The binder covered a largely helical surface of the twitching motility protein PilT from Pseudomonadota, where leucines, prolines and aromatic residues lay beside several charged side chains. The starting design was a 67-residue minibinder that met this surface with two helices and the loop between them.

Target sequence: MSVVVMDASALLALLLKEPGAALVRSHLDDAAMTTVNLAEVVSYYAKQGLPRLSIEALLKPFPIEIIPVDIDLSYDAGMLRPLTLAGGLSLGDRCCLALARRMNRPALTGERRWPEIAEAAGVRVELIR

Starting binder sequence: KKRRRRRADIEILILGADLIQEALRRNTDPHGPIVVEVLAVIREAFKNGGDDEAFRYLYRLWRKARR

Predicted starting complex, target first:
């Protein structure tokens, strides 16, 4: 069972050896991520020319539980916009928070503004850095 | 079934990702032999349930790439 919900910044911090990578690594066996946040990570590599099969080969072996954004989660993410408007959180950020709220688990992120914003949404945030 | 990866398996993935990022950073062809080789090592190691030999091989490549 997943214990944290990661956004793209958290996974990228691990993949790129940015500050916070060790904390992300410690959560890998118990992490979930929405398909929207996965797309953000895939986009990072695709932008640099890595072909799809190579990106799949790199990412699929990671033990992260990938959760599709279903209709209900889509509405939940959309409803978070008024609570997060001042913080400028992306659609992917709101999907991550919505999943974390659904699962009643913390969101794991490198985005420093999240803790204050996520409190309004009832989501605990663990900063990786 | 497997719910968790062994730590050696995770280290193989992290080293592989770092080698791929280094190749991309150096403007190496993303279809080139370095990227293909790293991904092949990852696939083979995970076909057999993780492999200390694969880890050591990637670790040597990783150390050379950082020089």

All structures and shifts in binding were computed predictions, and none was checked by experiment.

The first binder mutant combined p.Glu11Leu and p.Leu24Val. Glu11 had formed a salt bridge with target Arg25, and Leu24 had rested against target Gln48. The result was a predicted loss relative to the starting design. No reliable binding geometry emerged, but removing the charge pair was a plausible cause.

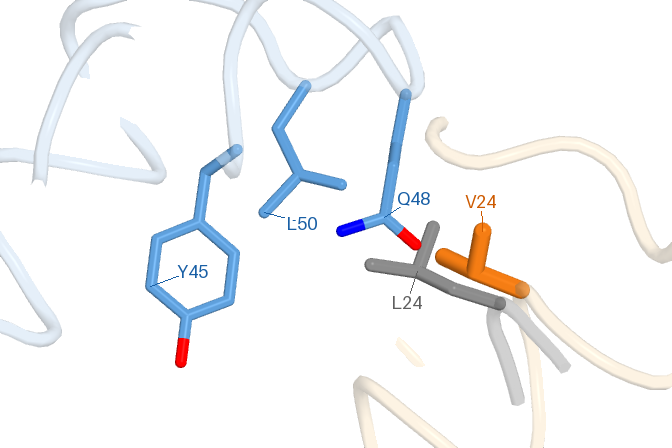
The p.Leu24Val change, with the old side chain in gray, the new in orange, and target Tyr45, Gln48 and Leu50 in blue. These views use one predicted model apiece and draw its polar contacts as dashes; the text follows the consensus of the predictions, so the two can differ.

The changes p.Glu11Tyr and p.Ile20Tyr replaced the partners of target Arg25 and Leu50, respectively. A large predicted loss followed. The binder could not be placed with confidence; lost charge and the bulk of two rings may both have contributed.

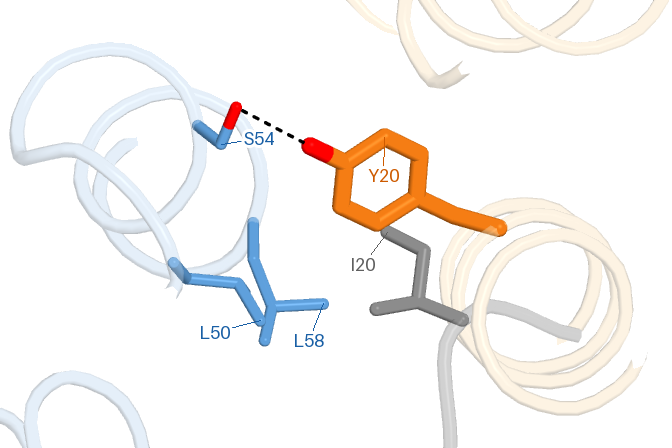
The p.Ile20Tyr change beside target Leu50, Ser54 and Leu58.

At the binder's C terminus, p.Arg67Ala shortened a residue with no lasting target contact. Predicted binding was essentially unchanged, and the change was not kept. Alanine likewise stayed off the interface, which probably explained the tolerance, although binder Ile10 picked up target Pro63.

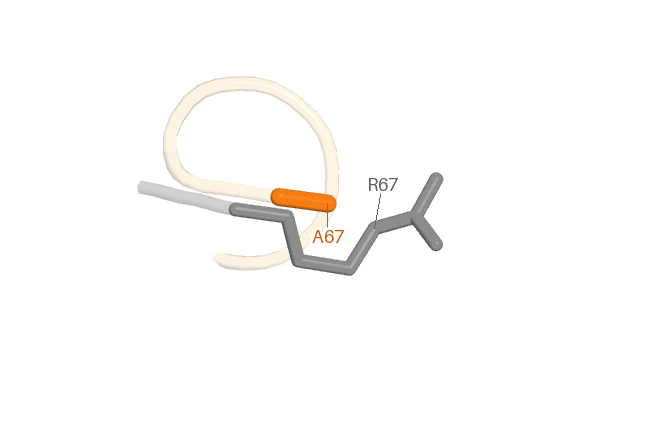
The p.Arg67Ala change, with no target residue near enough to show.

Next, p.Glu11Asp shortened the acid paired with target Arg25, while p.Gly32Arg altered a loop position without a steady partner. Neither gain nor loss was predicted, so the starting design stood. Asp11 kept the salt bridge but not the packing, suggesting that charge was enough here. Arg32 found no partner, and binder Ile10 again reached target Pro63.

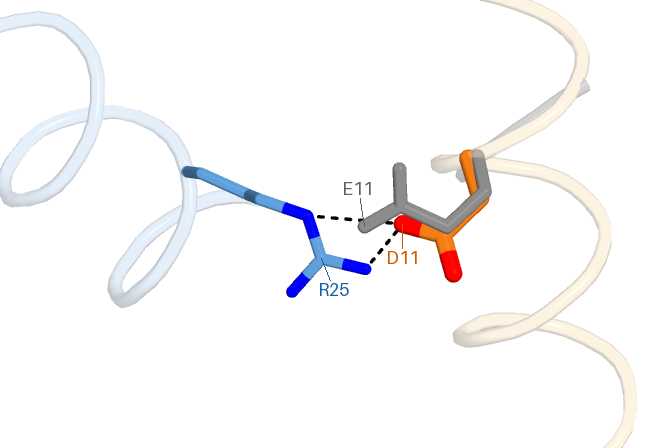
The p.Glu11Asp change opposite target Arg25.

In the first helix, p.Arg7Tyr replaced a residue that grazed target Arg25, and p.Ala17Pro one that grazed target Leu15 and Leu58. This mutant showed a predicted loss. Its placement was uncertain, possibly because proline, lacking a backbone amide hydrogen, disturbed the helix.

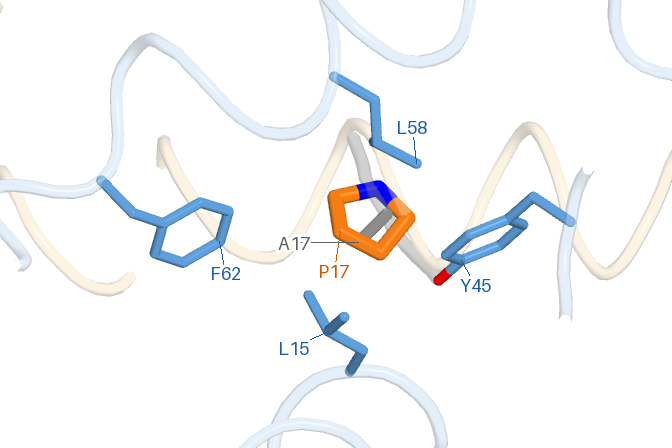
The p.Ala17Pro change among target Leu15, Tyr45, Leu58 and Phe62.

The second helix received p.Val35Met and p.Phe46Asp. Val35 had scarcely reached target Leu50, and Phe46 had lain against target Pro61. Predicted binding held level, and neither change was retained. Met35 packed against target Leu50, and Asp46 still met target Pro61. Target Ala57 and Leu58 exchanged binder Leu39 for Arg43 and Ile20, so small effects may have cancelled.

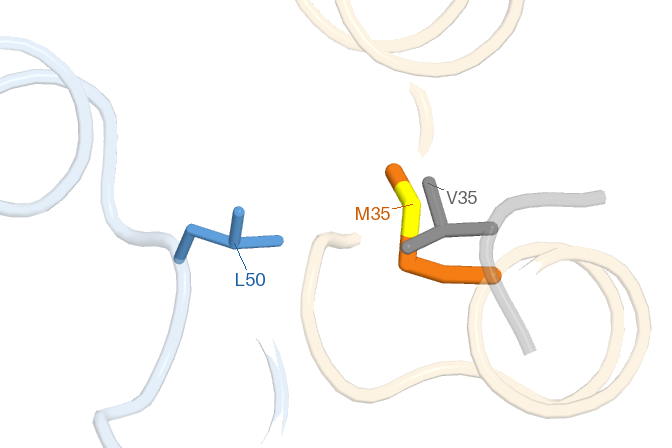
The p.Val35Met change next to target Leu50.

Together, p.Arg4Glu, p.Glu11Lys and p.Leu24Gly altered residues that had touched target Asp29, Arg25 and Gln48, respectively. They brought a predicted loss, with no dependable model of the complex. Lysine may have repelled target Arg25, and glycine may have loosened the helix.

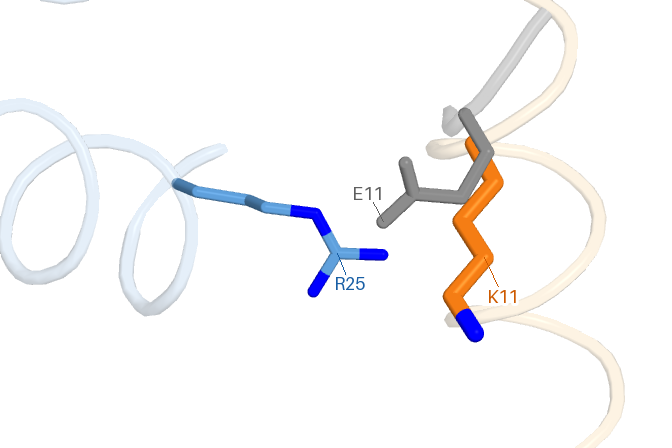
The p.Glu11Lys change opposite target Arg25.

Another mutant carried p.Glu11Arg, p.Ile20Val and p.Leu39Gln. Glu11 had paired with target Arg25, Ile20 had met target Leu50, and Leu39 had covered target Ser54, Ala57 and Leu58. A loss was predicted. The new contacts were unresolved, though facing positive charges and reduced nonpolar surface were both reasonable suspects.

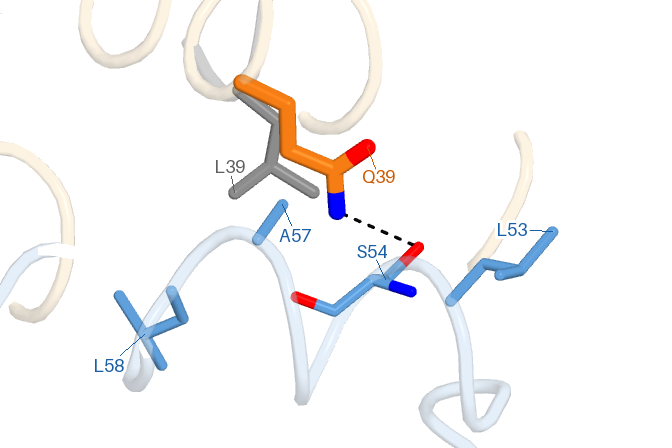
The p.Leu39Gln change near target Leu53, Ser54, Ala57 and Leu58.

The single change p.Ile10Gly removed a side chain that had packed against target Arg25 and Leu28. The predicted loss was large, and the binder had no well-defined position. Isoleucine probably supplied both nonpolar packing and a helix stability that glycine could not.

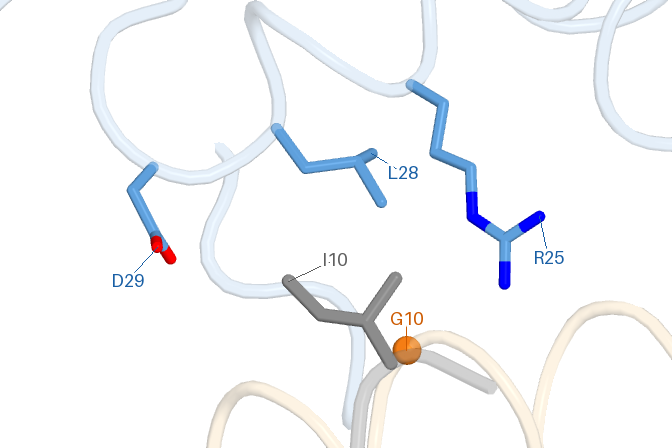
The p.Ile10Gly change beside target Arg25, Leu28 and Asp29.

With p.Ile10Pro, the same neighbor of target Arg25 and Leu28 became a cyclic residue. This gave a predicted loss, though a smaller one than glycine had. Placement was again unreliable; proline may have preserved some nonpolar bulk while straining the helix.

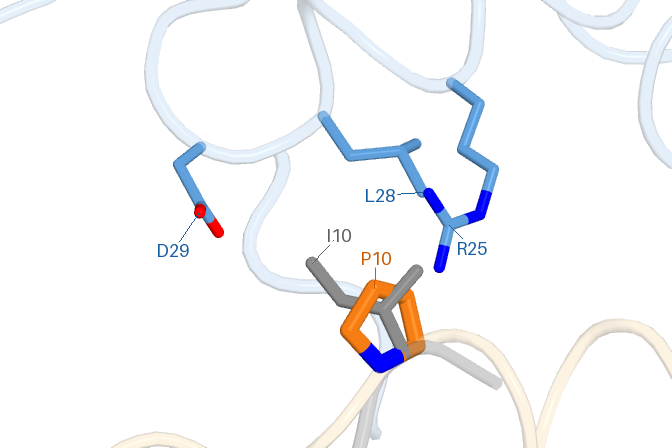
The p.Ile10Pro change beside target Arg25, Leu28 and Asp29.

The pair p.Leu24Tyr and p.His31Leu replaced contacts with target Gln48 and Pro51. The prediction barely moved, leaving the starting design as the best design so far. The binder shifted, with Tyr24 on target Gly49 and Leu50 and Leu31 brushing target Ser54. New packing by binder Ala17 and Ile20 may have offset contacts lost with target Leu16, Lys17 and Tyr44.

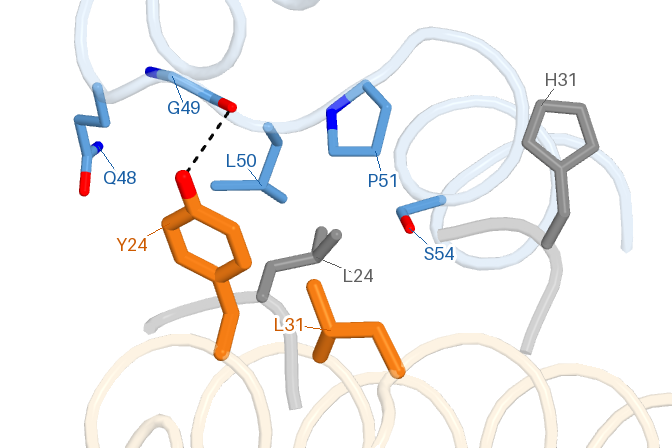
The p.Leu24Tyr and p.His31Leu changes near target Gln48, Gly49, Leu50, Pro51 and Ser54, with the old binder overlaid on the new pose.

The next mutant joined p.Asp9Leu, p.Ile14Leu and p.Glu44His. Of the old residues, only Ile14 had steady contacts, with target Leu14 and Arg25. A predicted gain made this the best design so far. Binder Leu14 now touched target Leu14 and Phe62, binder Ile20 reached target Leu58, and Leu9 and His44 had no steady partners. Leucine's different branching may have fitted the nonpolar patch better, but its effect was not isolated.

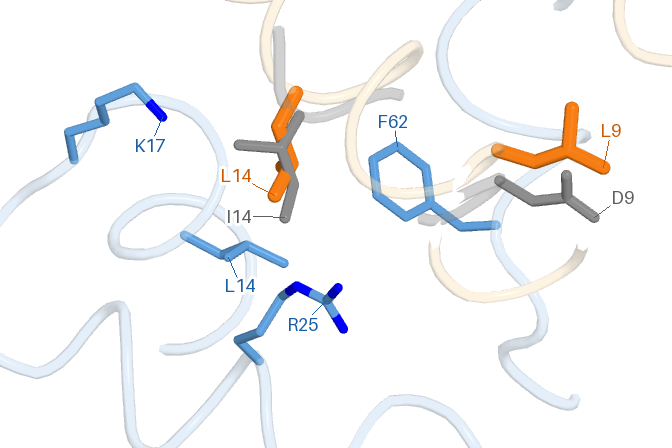
The p.Ile14Leu and p.Asp9Leu changes, with target Leu14, Lys17, Arg25 and Phe62.

On that background, p.Leu14Tyr altered the contact with target Leu14 and Phe62, and p.Leu24Gln the contact with target Gln48. The outcome was a large predicted loss. No trustworthy complex was obtained; tyrosine may have been too bulky for its site, or glutamine too polar.

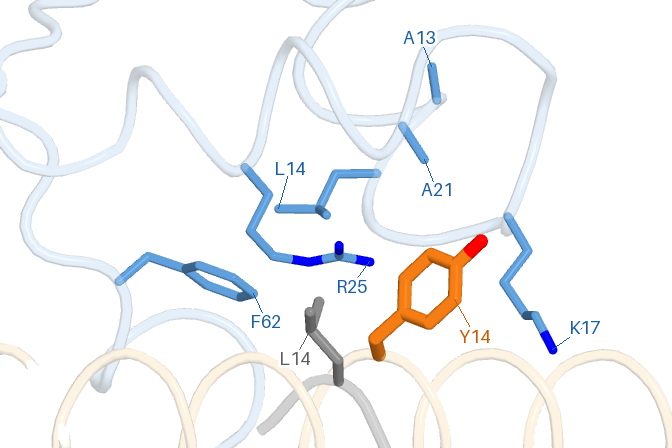
The binder's p.Leu14Tyr change among target Leu14, Lys17, Arg25 and Phe62.

The changes p.Arg7Gln, p.Leu14Ile and p.Leu39His came together. Arg7 had skimmed target Arg25, binder Leu14 had met target Leu14 and Phe62, and Leu39 had spanned target Ser54, Ala57 and Leu58. A large loss was predicted. Gln7 and His39 formed hydrogen bonds to target Asp29 and Ser54, respectively, but Ile14 traded target Phe62 for Arg25, and His39 missed target Ala57 and Leu58. The polar bonds apparently did not repay the lost nonpolar packing.

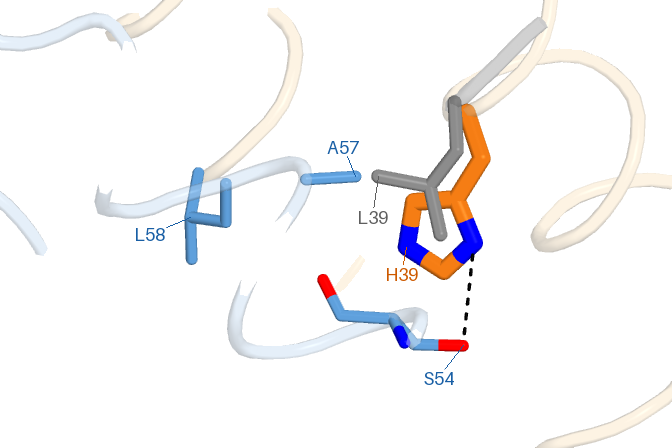
The p.Leu39His change against target Ser54, Ala57 and Leu58.

Then p.Glu11Asp was tried alone, at the salt bridge to target Arg25. It produced a predicted gain and was carried forward. The bridge persisted, target Ala57 passed from binder Leu39 to Arg43, and binder Ile20 left target Leu58. These contacts did not clearly explain the gain. The earlier neutral result may have reflected the different background or the accompanying p.Gly32Arg.

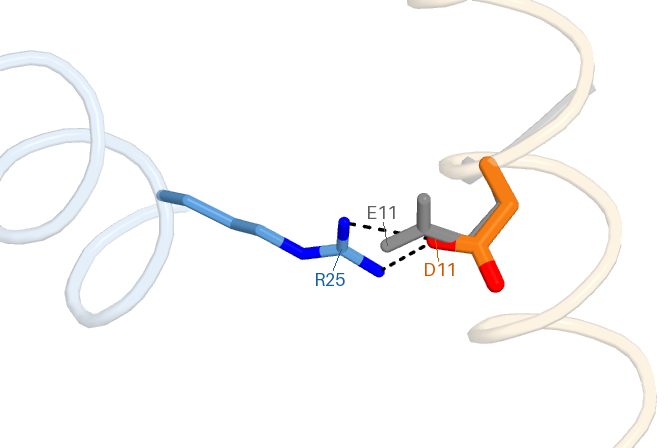
The p.Glu11Asp change facing target Arg25.

In the following mutant, p.Asp18Glu lengthened the acid paired with target Lys17, and p.Phe46Ala trimmed the residue on target Pro61. With a predicted gain, both entered the best design so far. Glu18 kept the salt bridge, and Ala46 still touched the proline. Binder Ile10 added target Pro63, while binder Arg6 stopped packing against target Asp29. The longer acid may have reached the lysine more comfortably, although either change could have been responsible.

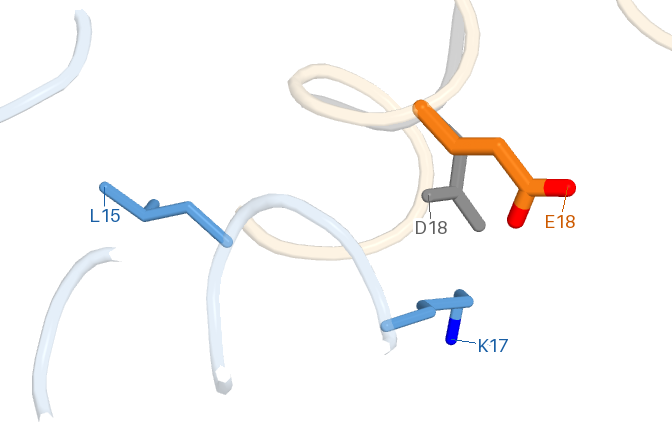
The p.Asp18Glu change beside target Leu15 and Lys17.

The set p.Asp11Glu, p.Leu13Glu and p.Leu24Phe lay along the first helix. Asp11 had paired with target Arg25, Leu13 had covered target Pro61 and Phe62, and Leu24 had met target Gln48. There was a large predicted loss, and the binding geometry became uncertain. Placing a charge against proline and phenylalanine was a likely contributor.

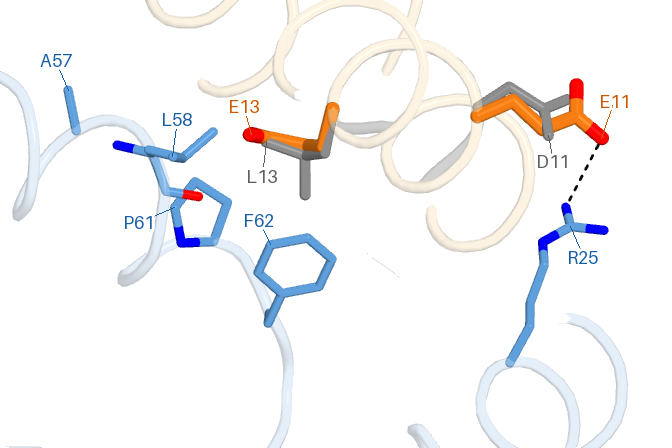
The p.Leu13Glu and p.Asp11Glu changes, with target Arg25, Leu58, Pro61 and Phe62.

Another combination was p.Leu9Asp, p.Leu13Met and p.Glu18Asp. Leu9 had just reached target Pro61, Leu13 had rested on target Pro61 and Phe62, and Glu18 had bridged to target Lys17. These changes gave a large predicted loss. Met13 kept both contacts, but Asp9 had no steady partner and Asp18 made no salt bridge. Binder Arg6 also lost its bridge to target Asp29, and binder Arg7 approached the like-charged target Arg25. Poorer electrostatics may have outweighed a new backbone hydrogen bond between those arginines.

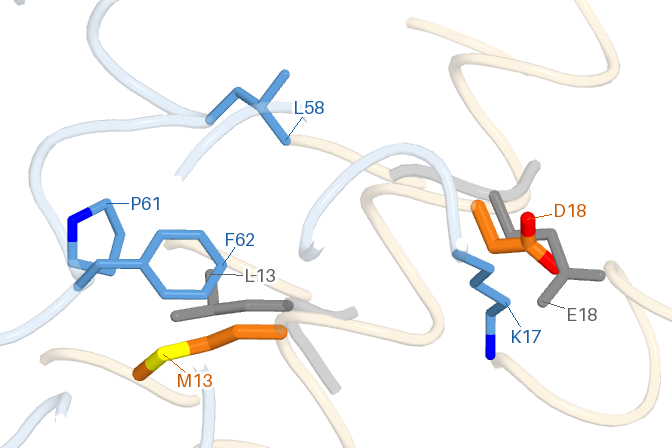
The p.Leu13Met and p.Glu18Asp changes, with target Lys17, Leu58, Pro61 and Phe62.

The best design overall carried p.Asp9Leu, p.Glu11Asp, p.Ile14Leu, p.Asp18Glu, p.Glu44His and p.Phe46Ala. It showed a large predicted gain over the start, with a confidently modelled interface.

Final binder sequence: KKRRRRRALIDILLLGAELIQEALRRNTDPHGPIVVEVLAVIRHAAKNGGDDEAFRYLYRLWRKARR

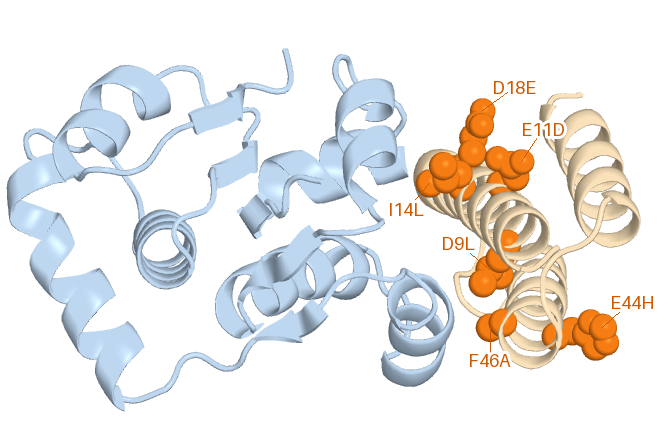
The final complex, with the target in pale blue, the binder in pale orange and side chains that differ from the start as orange spheres.

The predictions favored a first helix with an aliphatic face bordered by complementary charges. Binder Ile10 lay on target Arg25, Leu28 and Pro63, binder Leu13 on target Pro61 and Phe62, and binder Leu14 on target Leu14, Arg25 and Phe62. Around them, binder Arg6, Asp11 and Glu18 paired with target Asp29, Arg25 and Lys17, respectively. Farther along, binder Ile20, Leu24 and Leu39 supplied nonpolar packing, and Gln21, which was never varied, hydrogen-bonded to target Tyr44. Binder position 46 needed no aromatic ring.

The clearest things to avoid were glycine and proline at binder position 10. On the weaker evidence of combined changes, the predictions also disfavored a non-acidic residue at 11, an acid at 13, tyrosine at 14 or 20, proline at 17 and polar replacements at 39.